# Nanobody contacts on a DUF5753 domain protein

The starting design was a nanobody that lay with its CDR3 along a strand of the target, a DUF5753 domain-containing protein from bacterium HR23. All structures and binding outcomes here were computed, not measured.

Target sequence: MGRDLDGFCRRLVKKGMAGKASPGRIALEFVDYFALSTYPHLMELHQVLREAGVGELRAERLPSGLRGLHFSYGPDGGDPTILYEQEQWTGAQEHSILHEAYEIIQERLALLVPGY

Starting nanobody, numbered sequentially rather than by an antibody scheme: DVQLVESGGGLVQPGGSLRLSCAASGRTISNYPMGWFRQAPGKAREFVVAIFRDGSTYDAVSLEGRFTISRDNAKNTVYLQINSLRPEDTAVYYCASWTLTPVHFSISSGSADYWGQGTLVTVSS

Folding the sequences together gives this model.
Amino acid sequence: MGRDLDGFCRRLVKKGMAGKASPGRIALEFVDYFALSTYPHLMELHQVLREAGVGELRAERLPSGLRGLHFSYGPDGGDPTILYEQEQWTGAQEHSILHEAYEIIQERLALLVPGY
Amino acid sequence: DVQLVESGGGLVQPGGSLRLSCAASGRTISNYPMGWFRQAPGKAREFVVAIFRDGSTYDAVSLEGRFTISRDNAKNTVYLQINSLRPEDTAVYYCASWTLTPVHFSISSGSADYWGQGTLVTVSS
Repeated sequence: MGRDLDGFCRRLVKKGMAGKASPGRIALEFVDYFALSTYPHLMELHQVLREAGVGELRAERLPSGLRGLHFSYGPDGGDPTILYEQEQWTGAQEHSILHEAYEIIQERLALLVPGY
Repeated sequence: DVQLVESGGGLVQPGGSLRLSCAASGRTISNYPMGWFRQAPGKAREFVVAIFRDGSTYDAVSLEGRFTISRDNAKNTVYLQINSLRPEDTAVYYCASWTLTPVHFSISSGSADYWGQGTLVTVSS
């Protein structure tokens, strides 16, 4: 089994980081676990996150001023989907993707850790 | 008190169509994201489609266009039109409403603030 979001969440739980580590420390762990560049580019994020179990990751025109949007269950009923606003600068797109991935991680940690 | 009441479920044959309704009270639906989820027996509740304040819609189930959300703001009611029904569409369908519209938004069963009781759709071949 390759490196995926569930494996990452289990690693955080094993290290005692769930609910106790800062977002910055979780981000460093994320970069290490997925072997990302410190400032990952859009293409790198697409490749890594799709291999990690994000079923769909795409730019789209989002409603109501949203910069990012994710579904816990993707179009095929399993893997999450991440959408990010297409009419923002590339750096903002990368930030939006990482923010949605972080939110998915938090949702999964809440399922793994009682009282989270 | 926000209440969501689904109706319109029932037994249909494959290939048929069905329109579900969600009558809302306690909030004006045009001001909040509204959506539909479904839960088949033994499965997790899954997202079907949502409509946002500006009328934009997003579906997570199929790109085939079989599931269409709409609303009638005068009746404070949200609809789900399901066409070309298949046995795998058999599920309890739930109406949901979200309170917050942040810059980043999660569409999941865990993020919805209000739920209806559900309406059962059975597709039998």

The backbone of nanobody V103, F105 and I107 hydrogen-bonded to the target from R67 to S72, and nanobody H104 reached a helix at target S96, H99 and E100. CDR2 covered the target loop around P63, while framework F47 rested on target F71. Each mutant was built on the best design so far, the incumbent, and compared with it.

## The strand pairing and the CDR2 flank

The first mutant was F105N/I107F/S108N, all in CDR3. F105 had packed on target L66 and L69, I107 on target L69 and F71, and S108 had grazed target S72 and E107. Computed binding went down, and no reliable pose emerged. A polar group on the leucines or a crowding ring at 107 could each have been responsible.

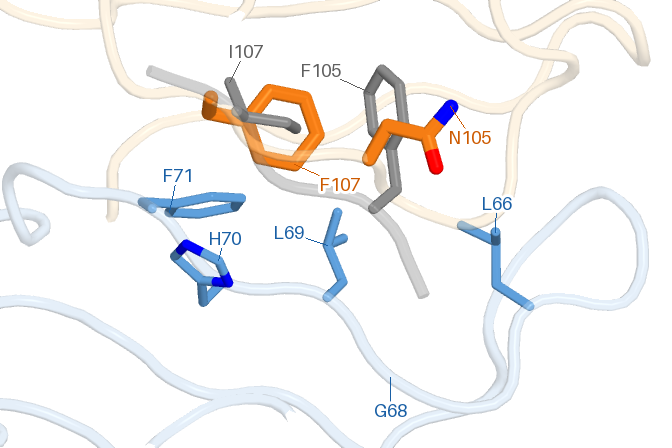
F105N and I107F overlaid on the incumbent's pose near target L66, L69 and F71, with old side chains gray, new ones orange and target residues blue. Each close-up shows one of several predicted models, with close polar atoms joined by dashes; a bond that most other predictions lack is treated as absent in the text.

F52N replaced a CDR2 ring that lay against target P63 and L66. Computed binding fell, with the placement left uncertain. A small amide probably could not cover these nonpolar residues as phenylalanine had.

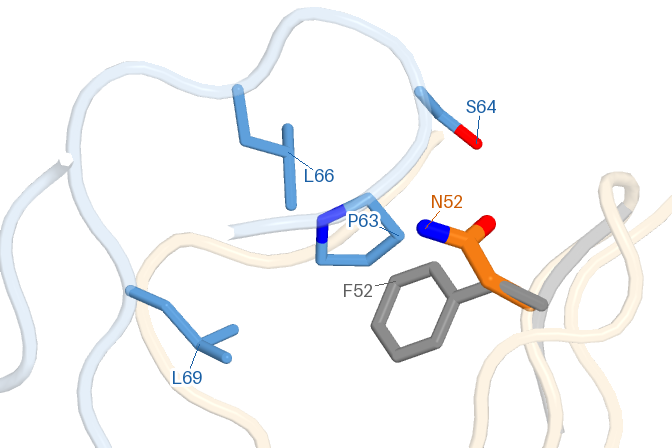
F52N overlaid on the incumbent's pose, with target P63, L66 and L69.

I107Q changed only the CDR3 side chain resting on target L69 and F71. Computed binding went down and the pose was unsettled. Glutamine keeps the backbone groups needed for strand pairing, so the likely cost was a polar tip on a hydrophobic patch.

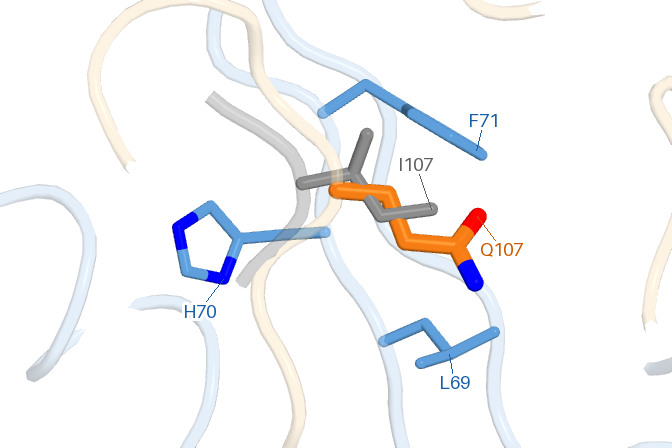
I107Q beside target L69, H70 and F71.

S56I/F105V/S106L spanned CDR2 and CDR3. S56 had touched target P63, F105 the target's L66 and L69, and S106 had hydrogen-bonded to target H70 and E107. The result was lower computed binding, without a dependable pose. Valine may have been too short, and leucine could not replace the serine hydroxyl, but neither was tested alone.

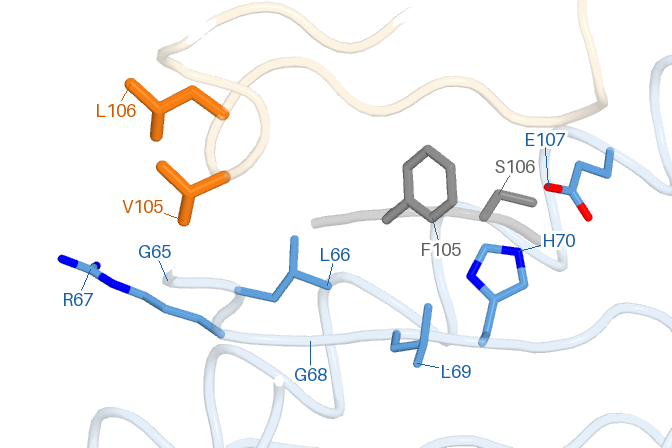
F105V and S106L overlaid on the incumbent's pose, near target L66, L69, H70 and E107.

## CDR3 between the strand and the helix

In V103I/H104Q/S106H, the outgoing valine had packed on target R67, the histidine had hydrogen-bonded to target E100, and the serine to target H70 and E107. Computed binding dropped, and the model could not place the mutant with confidence. Losing the ring against the helix and adding bulk at 106 were both plausible causes.

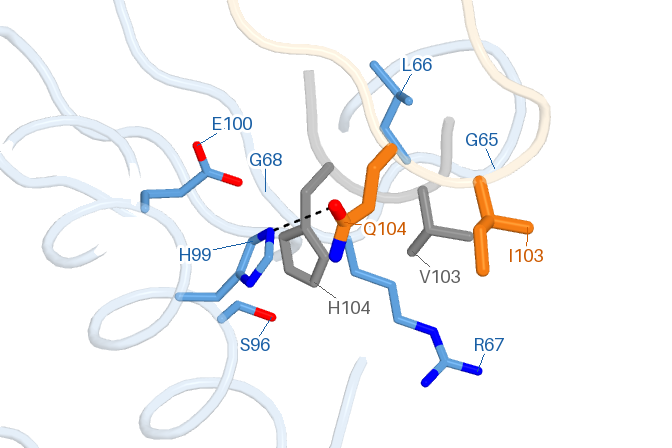
H104Q and V103I among target R67, S96, H99 and E100.

S108D altered a CDR3 serine that only brushed target S72 and E107. Computed binding went down. No trustworthy pose was available, but repulsion between the new carboxylate and target E107 would explain why so light a contact mattered.

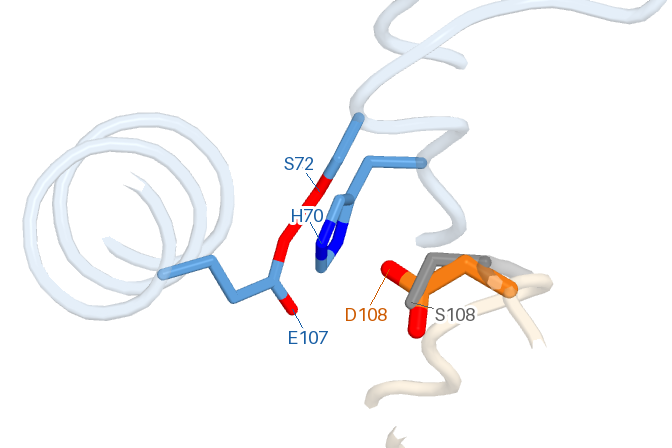
S108D near target H70, S72 and E107.

V103R replaced the valine that packed on target R67 and paired with its backbone. Computed binding went up, and this mutant became the incumbent. The arginine kept those contacts and added a backbone hydrogen bond to target G68. Elsewhere, nanobody A60 gained packing on target Y73, and nanobody F52 lost target L66. Tighter strand pairing may have outweighed having a positive charge close to target R67.

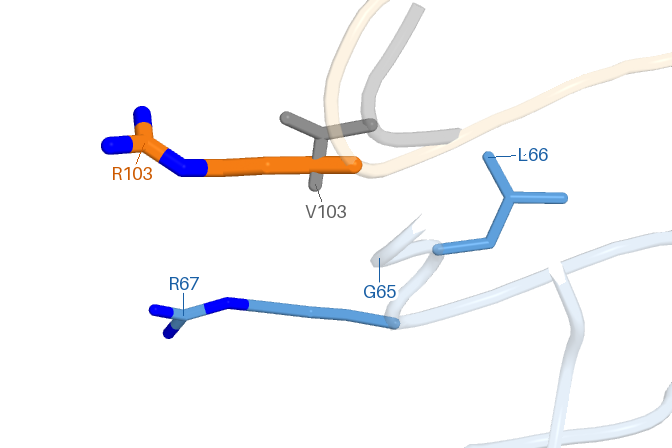
V103R beside target G65, L66 and R67.

H104F/F105Y changed neighbouring CDR3 rings. H104 had lain on target R67, S96 and H99 and bonded to E100, while F105 covered target L66 and L69. Computed binding went down sharply, leaving no credible pose. Phenylalanine cannot make the histidine's hydrogen bond, and tyrosine may have pushed a hydroxyl into a tight space.

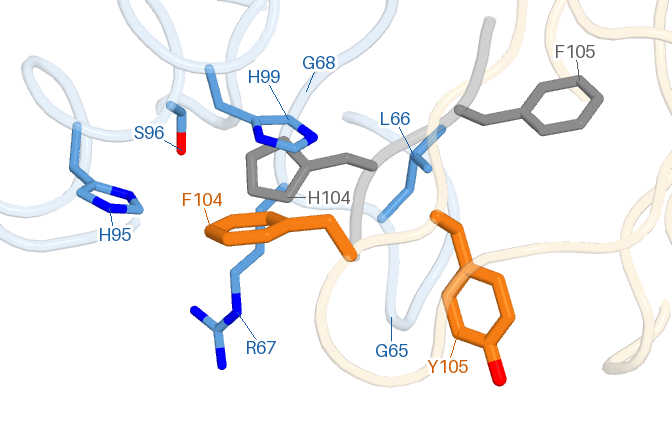
H104F and F105Y near target L66, R67, S96 and H99.

L100F enlarged a CDR3 residue that packed on target L66. Computed binding declined and the pose was doubtful. The rigid ring perhaps fitted this loop less well than leucine, though the contacts gave no firm explanation.

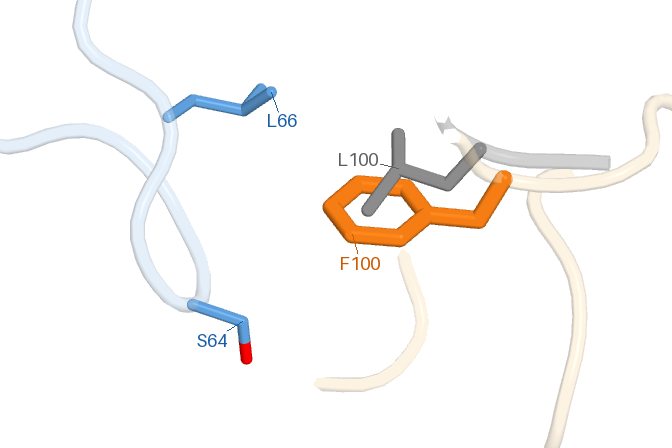
L100F beside target S64 and L66.

R103Y/H104R/S108G came next. R103 had paired with the backbone of target R67 and G68, H104 had bonded to target E100, and S108 had skimmed target E107. There was a large fall in computed binding, with no convincing placement. Arginine at 104 could in principle pair with the glutamate, but would also sit near target R67. Glycine may additionally have loosened the loop.

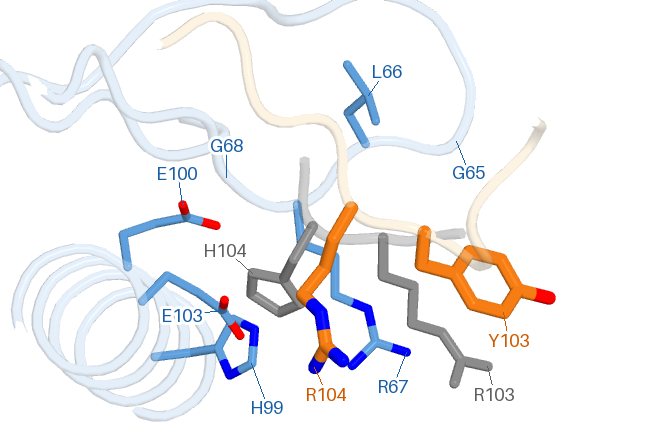
H104R and R103Y near target R67, H99, E100 and E103.

## The P63 loop and the face around E107

S56N/S106D/I107L changed residues that had touched target P63, target H70 and E107, and target L69 and F71, respectively. Computed binding went far down, and the pose was unreliable. Aspartate would bring a negative charge near target E107, and leucine lacks the beta branching that suits isoleucine to a strand. Either might have contributed.

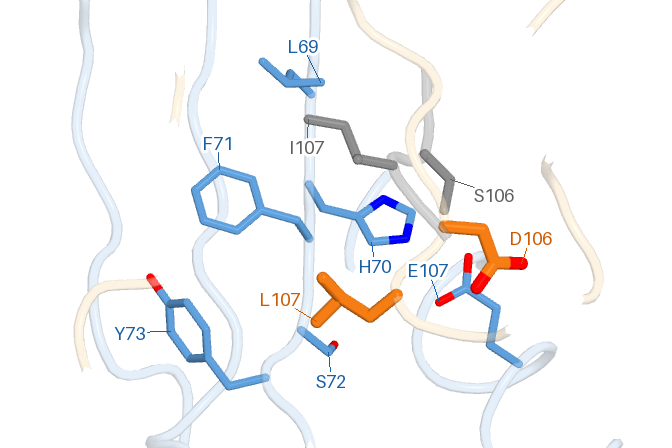
I107L and S106D overlaid on the incumbent's pose, with target L69, H70, F71 and E107.

In F52I/T101Y/S106H, F52 had packed on target P63, T101 had just reached target L66, and S106 had bonded to target H70 and E107. Computed binding fell steeply, with no well-defined pose. The mutant removed a ring from the proline and put large side chains at small CDR3 positions, so lost packing and crowding could not be told apart.

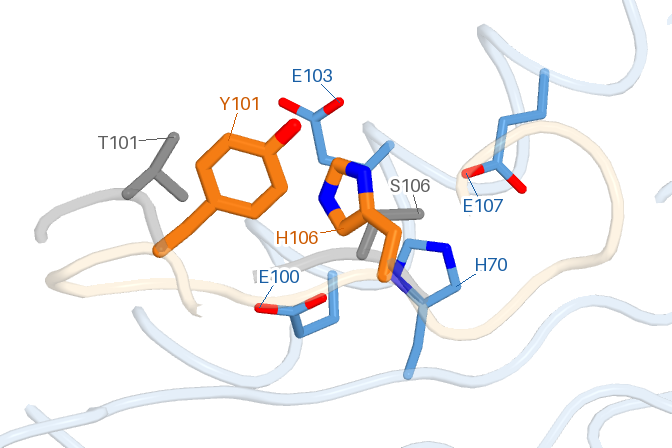
S106H and T101Y, with target H70, E100, E103 and E107.

I29V/F105L/G110S combined a change to the ring on target L66 and L69 with changes at CDR1 and CDR3 positions that had no steady contact. Computed binding went up by a large margin, and all three were carried forward. L105 kept the packing and the backbone bonds to target G68 and H70. S110 grazed target E107, and V29 still made no steady contact.

The surroundings shifted too. Nanobody I107 regained a backbone bond to target S72, nanobody S108 bonded to target E107, and nanobody F47 packed on target Y73. Nanobody S106 lost its hydrogen bonds, and nanobody Y58 left target L69. Leucine may have let the strand settle while staying hydrophobic, although no mutant isolated its effect.

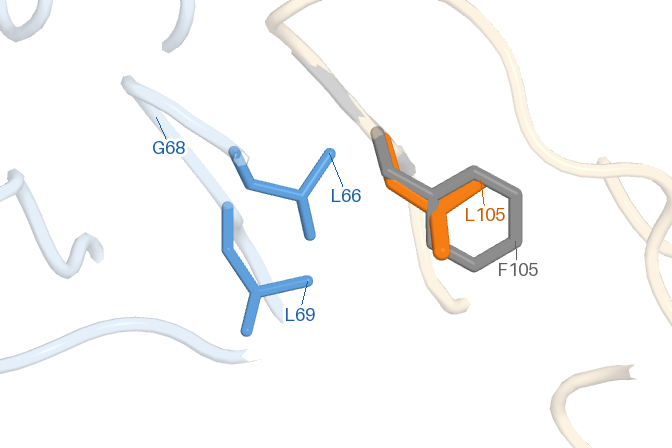
F105L against target L66, G68 and L69.

L105T/S108R replaced the leucine on target L66 and L69 and the serine bonded to target E107. Computed binding dropped heavily, and the placement was in doubt. Threonine, like asparagine and valine earlier, probably offered too little nonpolar reach. Any attraction between the arginine and target E107 did not make up the loss.

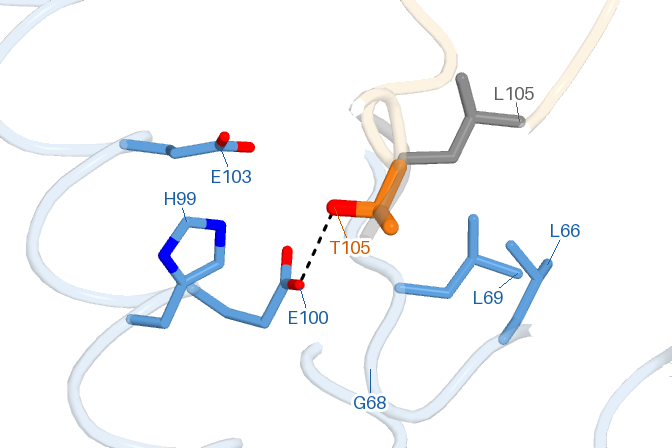
L105T near target L66, G68 and L69.

R53S/S109A changed a CDR2 arginine that lightly touched target S64 and a CDR3 serine with no steady contact. Computed binding rose, making this the incumbent. S53 hydrogen-bonded to target S64, while A109 stayed uninvolved. A short hydroxyl seemed to suit this loop better than a long charged chain, though the alanine could have helped indirectly.

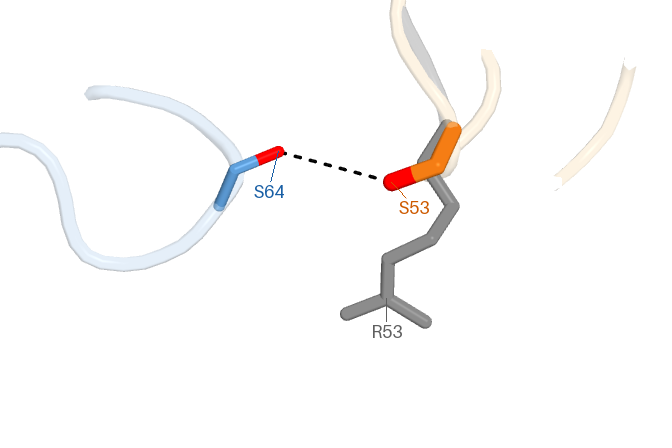
R53S beside target S64.

S53R/L100G/S106Q altered the serine bonded to target S64, a leucine that now only grazed S64, and a serine loosely touching target H70, E103 and E107. Computed binding went down a long way. R53 lost the hydrogen bond and G100 had no steady contact, although Q106 packed on target H70 and bonded to E107. Nanobody S108 gained packing on target S72, but framework F47 lost its backbone bond to target Y73, and framework A60 its packing there. The new contacts apparently did not offset these losses.

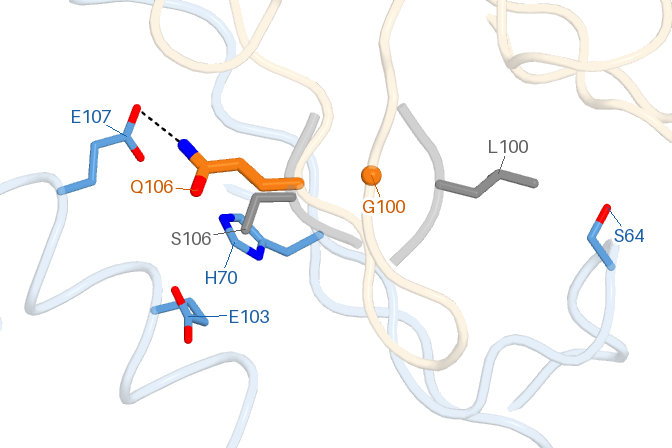
S106Q and L100G, with target S64, H70, E103 and E107.

## The whole interface

The best design overall carried I29V/R53S/V103R/F105L/S109A/G110S. Its computed binding was far above that of the start, and its interface was predicted with confidence.

Final nanobody: DVQLVESGGGLVQPGGSLRLSCAASGRTVSNYPMGWFRQAPGKAREFVVAIFSDGSTYDAVSLEGRFTISRDNAKNTVYLQINSLRPEDTAVYYCASWTLTPRHLSISASSADYWGQGTLVTVSS

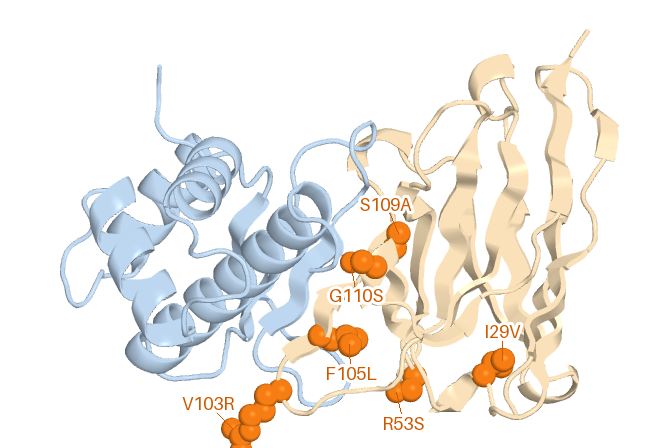
The final complex, with the target pale blue, the nanobody pale orange and side chains differing from the start as orange spheres.

The predictions favored a CDR3 paired with the target backbone from R67 to S72 through nanobody R103, L105 and I107. They favored hydrophobic side chains along it, with leucine at 105 on target L66 and isoleucine at 107 on target F71, and histidine at 104 to meet target H99 and E100. On the flanks, nanobody F52 and Y58 covered target P63, nanobody S53 bonded to target S64, and framework F47 lay on target F71 and Y73.

The single changes argued against a small polar residue at nanobody 52, a polar one at 107, an aromatic ring at 100 and an acid at 108. Combined changes suggested, less firmly, avoiding short or polar residues at 105, replacements for H104, and anything larger than serine at 106.